How can a nanobody grip a surface that mixes charged arginines with greasy side chains, spread over helix, loop and strand? That is the problem posed by this site on an EthD domain-containing protein from an unclassified Arthrobacter. Every structure and binding outcome here is computed rather than measured.

Target sequence: MPTSIYFVQTNAVGGEDEEFNHWYDNVHLPEILQIPGFVAAQRFEFDAEATTAPAPDYRYVAVYEVEGSGAEAAAALRRAIPLLQMSETLDASRSLVLYKAITDRIVAP

Starting nanobody: EVQLQESGGGLVQAGGSLRLSCAASGRIFDSEYIGWFRQAPGKEREFVAEIISNGGDTYYADSVKGRFTISRDNAKNTVYLQMNSLKPEDTAVYYCAAYNVYPTFKLYWGQGTQVTVSS

Backbone model:
Amino acid sequence: MPTSIYFVQTNAVGGEDEEFNHWYDNVHLPEILQIPGFVAAQRFEFDAEATTAPAPDYRYVAVYEVEGSGAEAAAALRRAIPLLQMSETLDASRSLVLYKAITDRIVAP
Amino acid sequence: EVQLQESGGGLVQAGGSLRLSCAASGRIFDSEYIGWFRQAPGKEREFVAEIISNGGDTYYADSVKGRFTISRDNAKNTVYLQMNSLKPEDTAVYYCAAYNVYPTFKLYWGQGTQVTVSS
């Protein structure tokens, strides 16, 4: 059961989504999940067909589940980031935020 | 233009000391983190030490803790790695890196400087 999540919002460099998603799914996620404290991840894309809401600033979201100390996981991620295989298709503007769990996991009956 | 330049590497006997320097351009020197990484022959590049620009807090890999000291000189836009009690296992190319993580990822690497520790 995660103690925190990293909520990561990203875009691909214009026109590069296919290569961006391939790199993210096959290179980036596996590397992040080797970092101490990171135990699961799932990626999401803005669902323009399911909503009339305006397009968000970021088309893609990765949610990483963290167990143990969020502070230690954040520090481990920070020191690992220069060592990751980064893609030129990742847009430089992104959001990376750690959120602490404030409830147990609640499921529908 | 040259953004990060390492110097100070060389050959030293085990137990000896070296001081590495990393000169940065002013804009790059203002990065949130500046750190040292190293790559030994046949191994992956690994973290050695970092210094945070705000407050000057430092962090070290366990393998170098107590032997290496990272520091910064804001007047010279330079970060130093003082390496004492050197061991053959410290032999590597040492790289300086300047990086921001949030809100925008940025990463700059130097060219590297060779450190060789003989028995």
């Amino acid at each position: 059961m995660p103690t925190s999540i990293y909520f990561v919002q990203t875009n691909a460099v214009g026109g590069e989504d296919e290569e961006f998603n391939h790199w993210y799914d096959n290179v980036h996620l596996p590397e992040i999940l080797q970092i101490p404290g990171f135990v699961a991840a799932q990626r999401f894309e803005f669902d323009a067909e399911a909503t009339t809401a305006p397009a968000p600033d970021y088309r893609y979201v990765a949610v990483y589940e963290v167990e143990g100390s969020g502070a230690e996981a954040a520090a481990a991620l920070r020191r690992a980031i220069p060592l990751l295989q980064m893609s030129e298709t990742l847009d430089a503007s992104r959001s990376l935020v750690l959120y602490k769990a404030i409830t147990d996991r609640i499921v529908a009956p | 233009e040259v953004q990060l330049q390492e110097s100070g590497g060389g050959l030293v006997q085990a137990g000896g000391s070296l001081r590495l320097s990393c000169a940065a351009s002013g804009r790059i020197f203002d990065s949130e983190y500046i750190g040292w990484f190293r790559q030994a022959p046949g191994k992956e590049r690994e973290f050695v030490a970092e210094i945070i620009s705000n407050g000057g807090d430092t962090y070290y890999a366990d393998s170098v803790k107590g032997r290496f000291t990272i520091s910064r000189d804001n007047a010279k836009n330079t970060v130093y790695l003082q390496m004492n009690s050197l061991k053959p296992e410290d032999t590597a190319v040492y790289y300086c890196a300047a990086y921001n993580v949030y809100p925008t990822f940025k990463l700059y690497w130097g060219q590297g400087t060779q450190v060789t520790v003989s028995s």

Numbering runs sequentially along each chain, without an antibody scheme. Replacements are always in the binder, and each trial is compared with the working design, the best so far. Initially, binder Y33, F47, E50 and Y59 meet target R78 and R79, while F37, R45 and W109 meet P82 and L83. CDR3 reaches target I81, P82, R94 and L96.

Is predicted binding preserved, improved or reduced by Y99→W? Improved. This CDR3 position still rests against target P82, but now also hydrogen-bonds to the backbone of R78, presumably through the indole NH. W99 enters the working design.

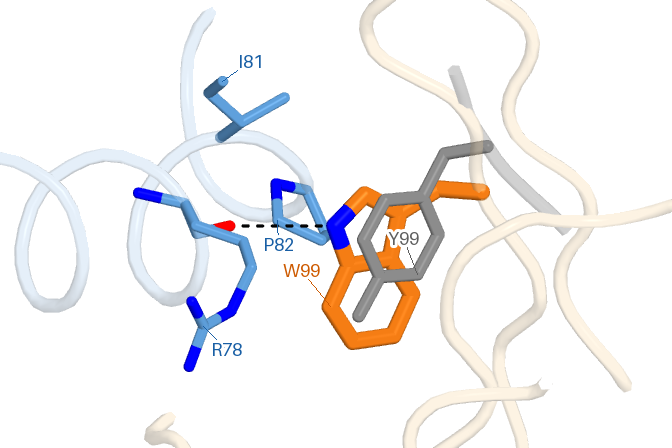
Y99→W beside target R78, I81 and P82, with the old side chain gray, the new one orange and target residues blue. Each close-up shows one of several predicted models, with close polar atoms joined by dashes; the discussion ignores those that don't recur across predictions.

Before W99→F/F105→D goes on an order sheet, is it expected to hurt binding? Yes, predicted binding suffers. F99 cannot donate the hydrogen bond to target R78. Also in CDR3, D105 gives up hydrophobic contact with target I81 and M86 and only grazes R94. Either loss could be responsible.

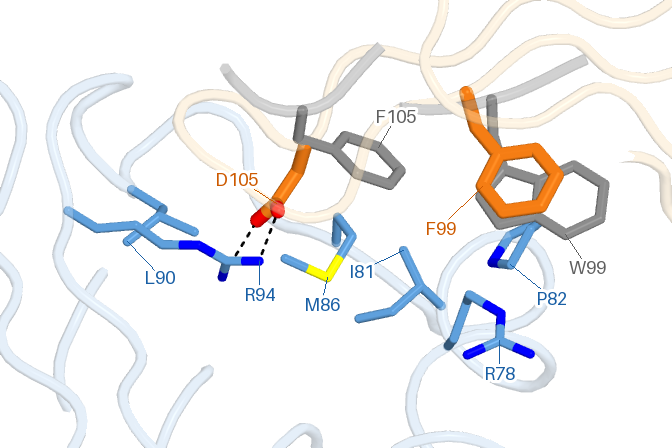
W99→F/F105→D with target R78, I81, P82, M86 and R94.

Would you keep S31→I/W99→Y or drop it? Drop it; modelled binding weakens. Position 31 in CDR1 makes no lasting contact either way. Returning to Y99 retains target P82 but forfeits the bond to R78, the likely cost given the first trial.

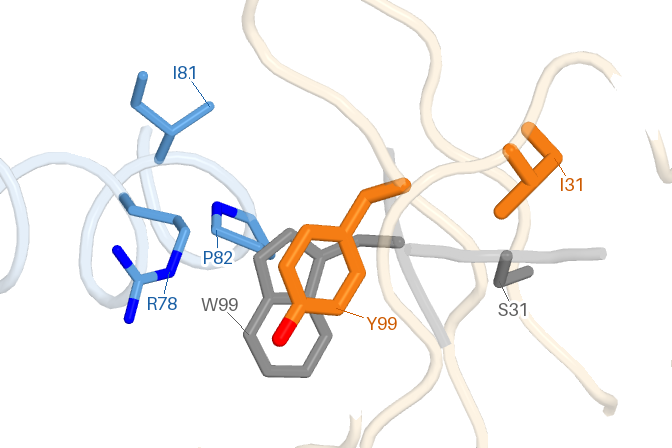
S31→I/W99→Y with target R78, I81 and P82.

Is V101→I/P103→R a predicted gain, a loss or neutral? A gain, and both are carried forward. In CDR3, I101 adds target R78 to its I81 contact, and its backbone bonds to R94. R103 and F105 form backbone-to-backbone hydrogen bonds with target R94 and A92. Removing proline frees a backbone NH, which may help this pairing, though neither replacement is tested alone.

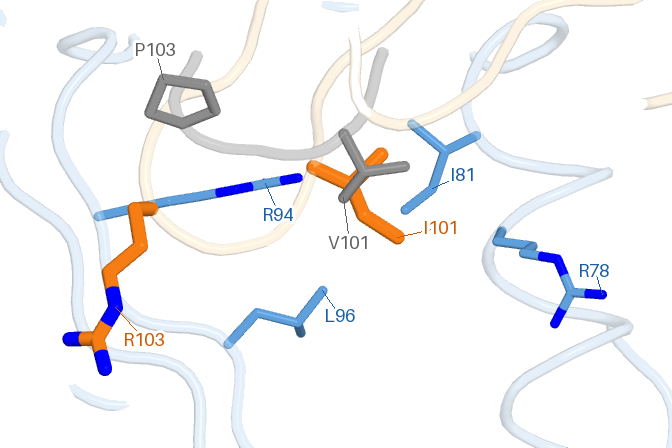
V101→I/P103→R with target R78, I81, R94 and L96.

Does I101→D preserve, improve or reduce predicted binding? It roughly preserves it. Aspartate only brushes target I81, and binder F105 loses its hold on A92 and R94. Binder Y102 may compensate by hydrogen-bonding to target H28 and touching M86. I101 stays.

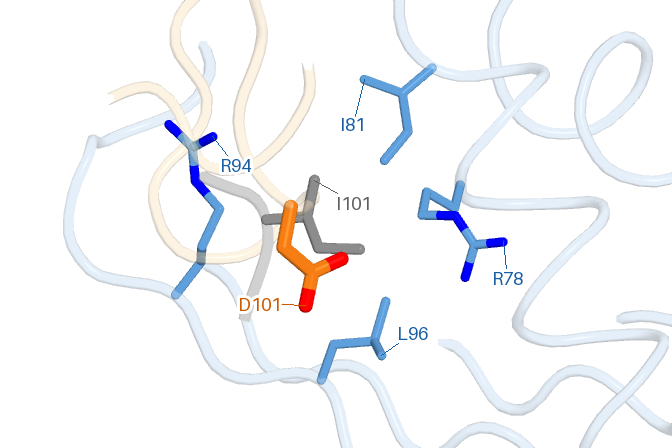
I101→D with target R78, I81, R94 and L96.

Should we expect Y33→G/L107→Y to hurt binding? Yes, predicted binding suffers badly. Glycine removes the CDR1 ring lying against target R78, and binder Y59 loses R79. In CDR3, Y107 extends from target P82 to I81 and M86. The uncovered arginines are a plausible cause, but Y107 is not cleared.

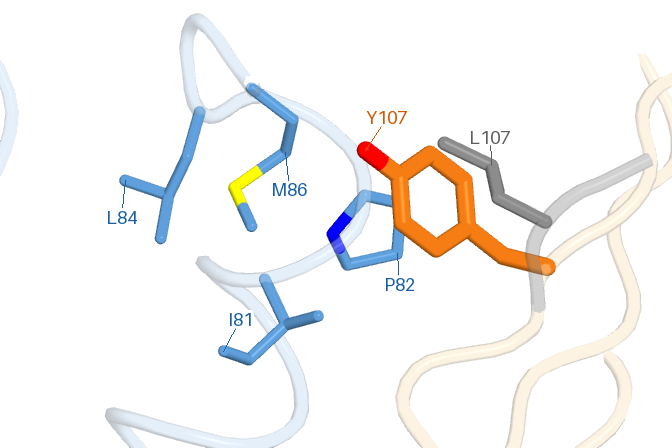
L107→Y with target I81, P82, L84 and M86.

Is Y33→W one to keep or drop? Drop it; computed binding declines. Both rings lie against target R78, so the contacts do not explain the difference. Tyrosine's size or hydroxyl may fit better.

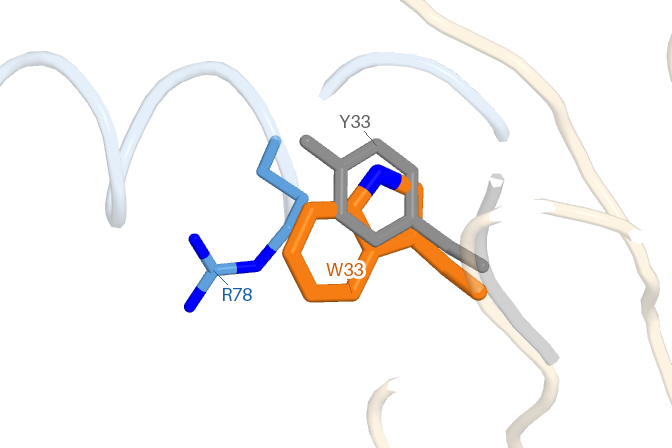
Y33→W beside target R78.

How would you label Y59→F/T104→S: predicted gain, loss or neutral? Loss. F59 in CDR2 still meets target R79 but lacks the hydroxyl. S104 in CDR3, a methyl group smaller, exchanges steady contact with target A92 for glancing ones along A92 to R94. Their effects cannot be separated.

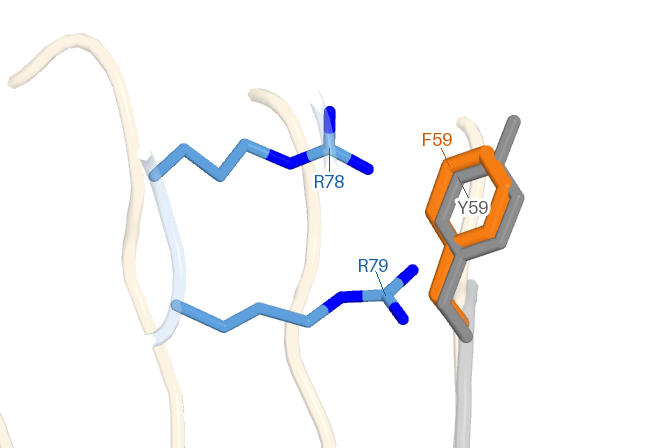
Y59→F beside target R78 and R79.

Is modelled binding preserved, improved or reduced by F105→Y/K106→A? Improved, and both join the working design. Y105 keeps target I81, M86 and R94 and the backbone bond to A92, while also reaching L90. Neighboring position 106 has no stable contact before or after. Wider coverage of the target loop may explain the gain, though removing lysine could contribute.

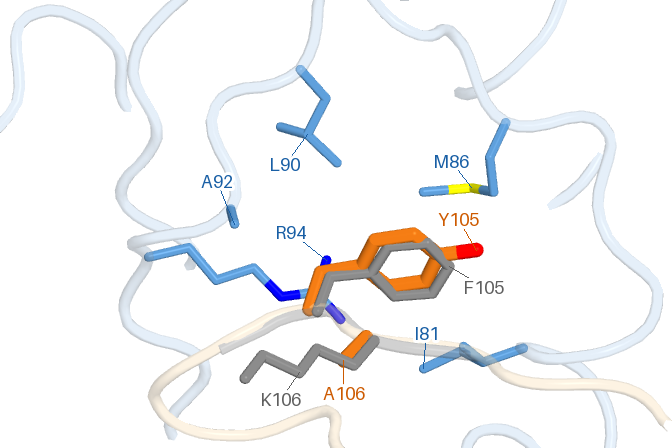
F105→Y/K106→A with target I81, M86, L90, A92 and R94.

Would N54→S/T104→V be expected to harm binding? No, it is essentially neutral in the prediction. Position 54 in CDR2 stays out of contact, and V104 only skims target A92 to R94. Neither is adopted.

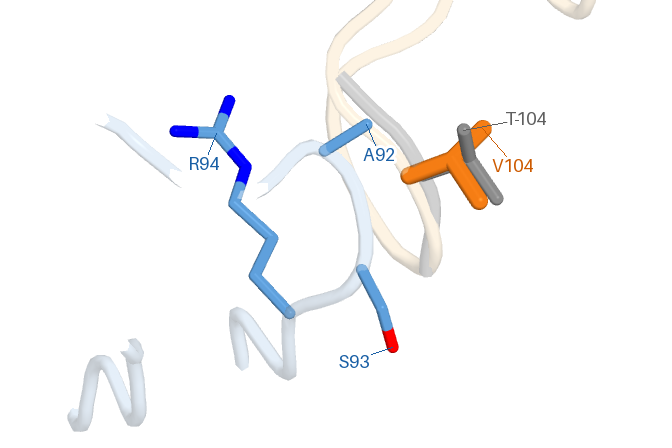
T104→V with target A92, S93 and R94.

Would you keep T104→V alone? It could go either way; predicted binding hardly shifts. Similar in shape to threonine, valine rests against target A92 here, suggesting that the hydroxyl is dispensable. T104 stays.

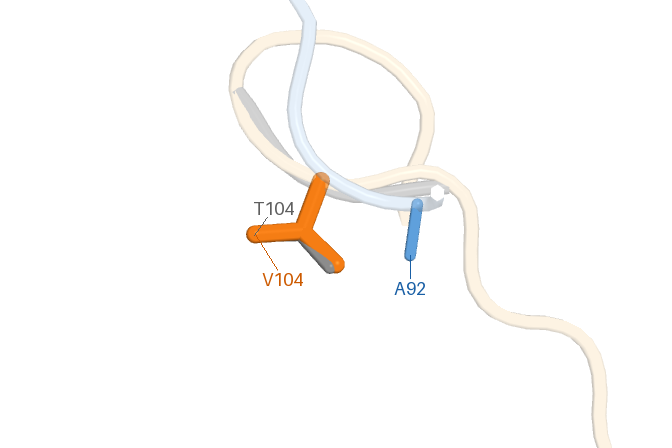
T104→V beside target A92.

Is I28→T/T104→V a gain, a loss or neutral in the model? A large loss. V104 leaves the target, and binder residues 102, 103 and 105 lose their backbone bonds to L96, R94 and A92. Since T104→V alone is tolerated, suspicion falls on I28→T or the combination. Binder position 28 in CDR1 has no regular target contact, so it may support the loops indirectly.

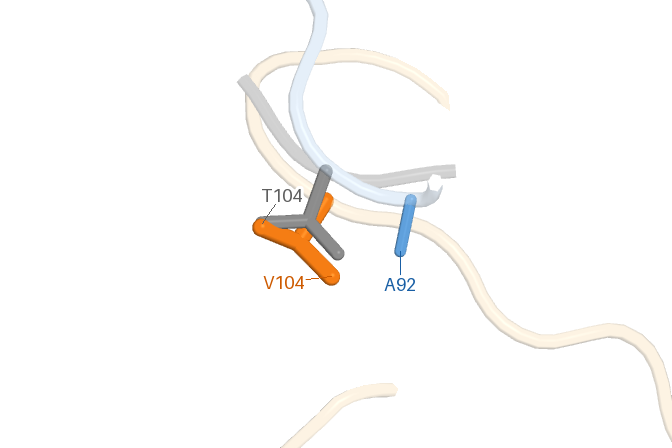
T104→V and target A92.

Does Y102→V/Y105→R preserve, improve or reduce predicted binding? It about preserves it, with CDR3 rearranged. V102 bonds to the backbone of target R94 instead of L96, while R103 loses its bond. R105 trades the ring's broad packing for contact with target A92 and hydrogen bonds to the backbones of E88 and L90. These exchanges seem to balance, and both tyrosines stay.

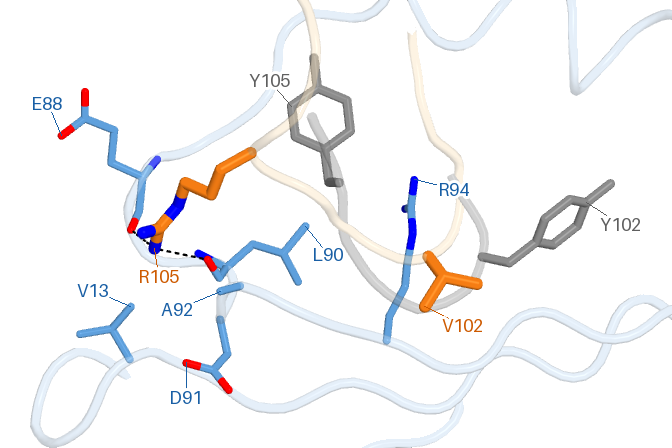
Y102→V/Y105→R with target E88, L90, A92 and R94, the old binder laid onto the new pose.

Before ordering I34→M, should we expect weaker binding? No, the prediction is essentially unchanged. Neither hydrophobic residue at this CDR1 position engages the target. I34 stays.

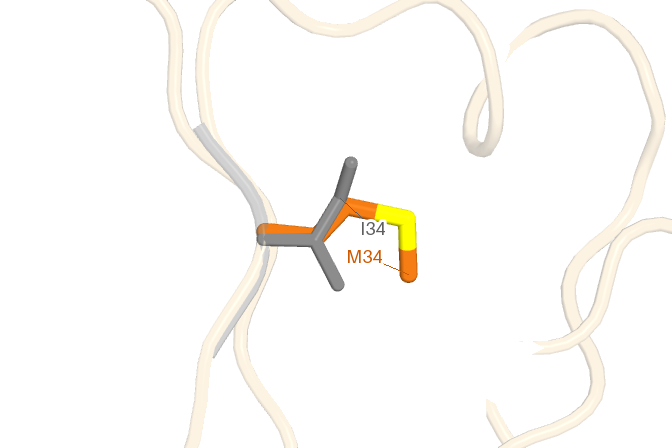
I34→M, with no target residue close enough to be drawn.

Would you keep I101→R/Y102→M or drop it? Drop it; predicted binding falls sharply. R101 only grazes target I81, giving up R78 and R94. M102 touches target I81, L84, M86 and L96 but loses the backbone bond to L96, and binder R103 loses its bond to R94. Since aspartate is tolerated at 101, lost isoleucine packing seems an insufficient explanation. Repulsion from target arginines or disrupted backbone pairing may matter more.

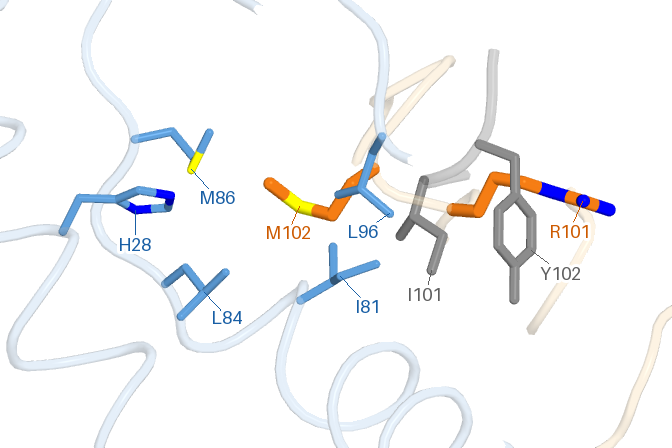
I101→R/Y102→M with target I81, L84, M86 and L96, the old binder laid onto the new pose.

Which label fits Y105→I/L107→F: predicted gain, loss or neutral? Neutral. I105 keeps target M86, L90, R94 and the backbone bond to A92, but releases I81. F107 adds target I81 and M86 to P82, perhaps covering the gap. Neither is carried forward.

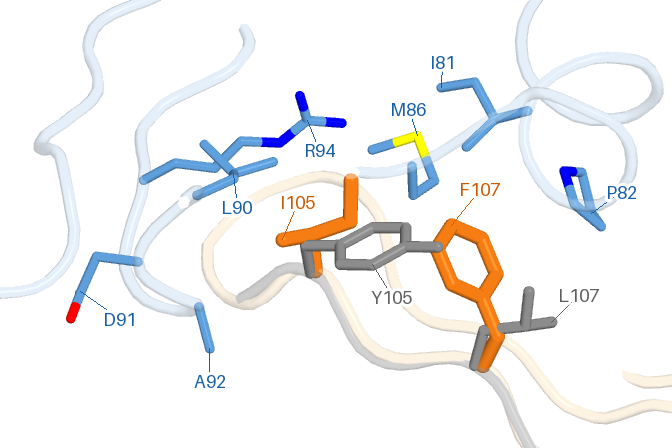
Y105→I/L107→F with target I81, P82, M86, L90, A92 and R94.

Is computed binding preserved, improved or reduced by Y59→I/L107→W? Greatly reduced. I59 makes only slight contact with target R78 and R79, and binder E50 loses its salt bridge to R79. W107 meets target M86 instead of P82, while binder Y102 and R103 lose their backbone bonds. The missing ring at 59, the bulk at 107, or both may unseat the binder.

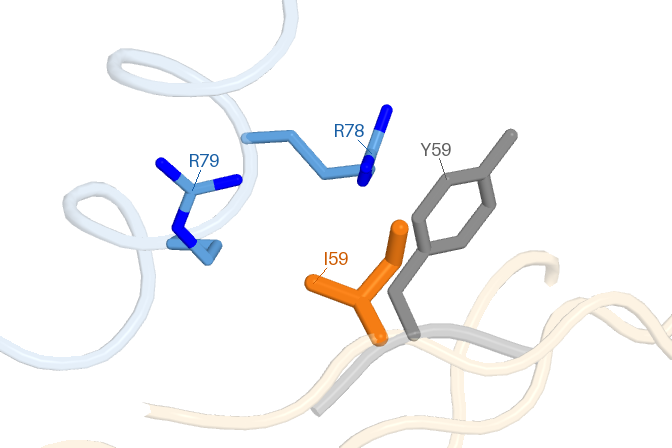
Y59→I beside target R78 and R79.

The best design overall carries Y99→W/V101→I/P103→R/F105→Y/K106→A. It is predicted to bind far better than the start, with a confidently modelled interface.

Final nanobody: EVQLQESGGGLVQAGGSLRLSCAASGRIFDSEYIGWFRQAPGKEREFVAEIISNGGDTYYADSVKGRFTISRDNAKNTVYLQMNSLKPEDTAVYYCAAWNIYRTYALYWGQGTQVTVSS

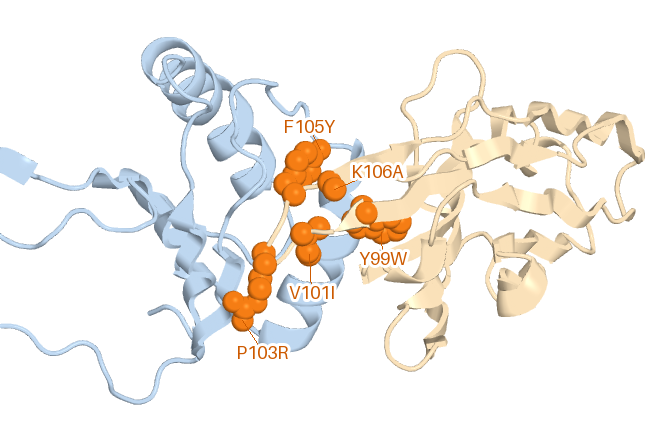
The final complex, with the target pale blue, the binder pale orange and side chains that differ from the start as orange spheres.

What does this target want from a binder? Around target R78 and R79, the predictions favor aromatic rings and a countercharge: binder Y33, F47 and Y59, with E50 bridging both arginines. They favor tryptophan at 99, which touches target P82 while bonding to the R78 backbone. Binder F37, R45, L107 and W109 cover target P82 and L83, although the framework positions are untested.

Along target A92, R94 and L96, the predictions favor backbone pairing with CDR3 residues 101 to 105. Side chains there have more latitude, with isoleucine at 101, a non-proline residue at 103, threonine or valine at 104, and tyrosine at 105 over the target's hydrophobic I81, M86 and L90 all fitting the models.

The predictions discourage tryptophan at 33 and smaller rings at 99. From paired replacements, they also caution against removing the rings at 33 or 59, placing arginine at 101 or tryptophan at 107, and changing I28, despite its lack of steady target contact.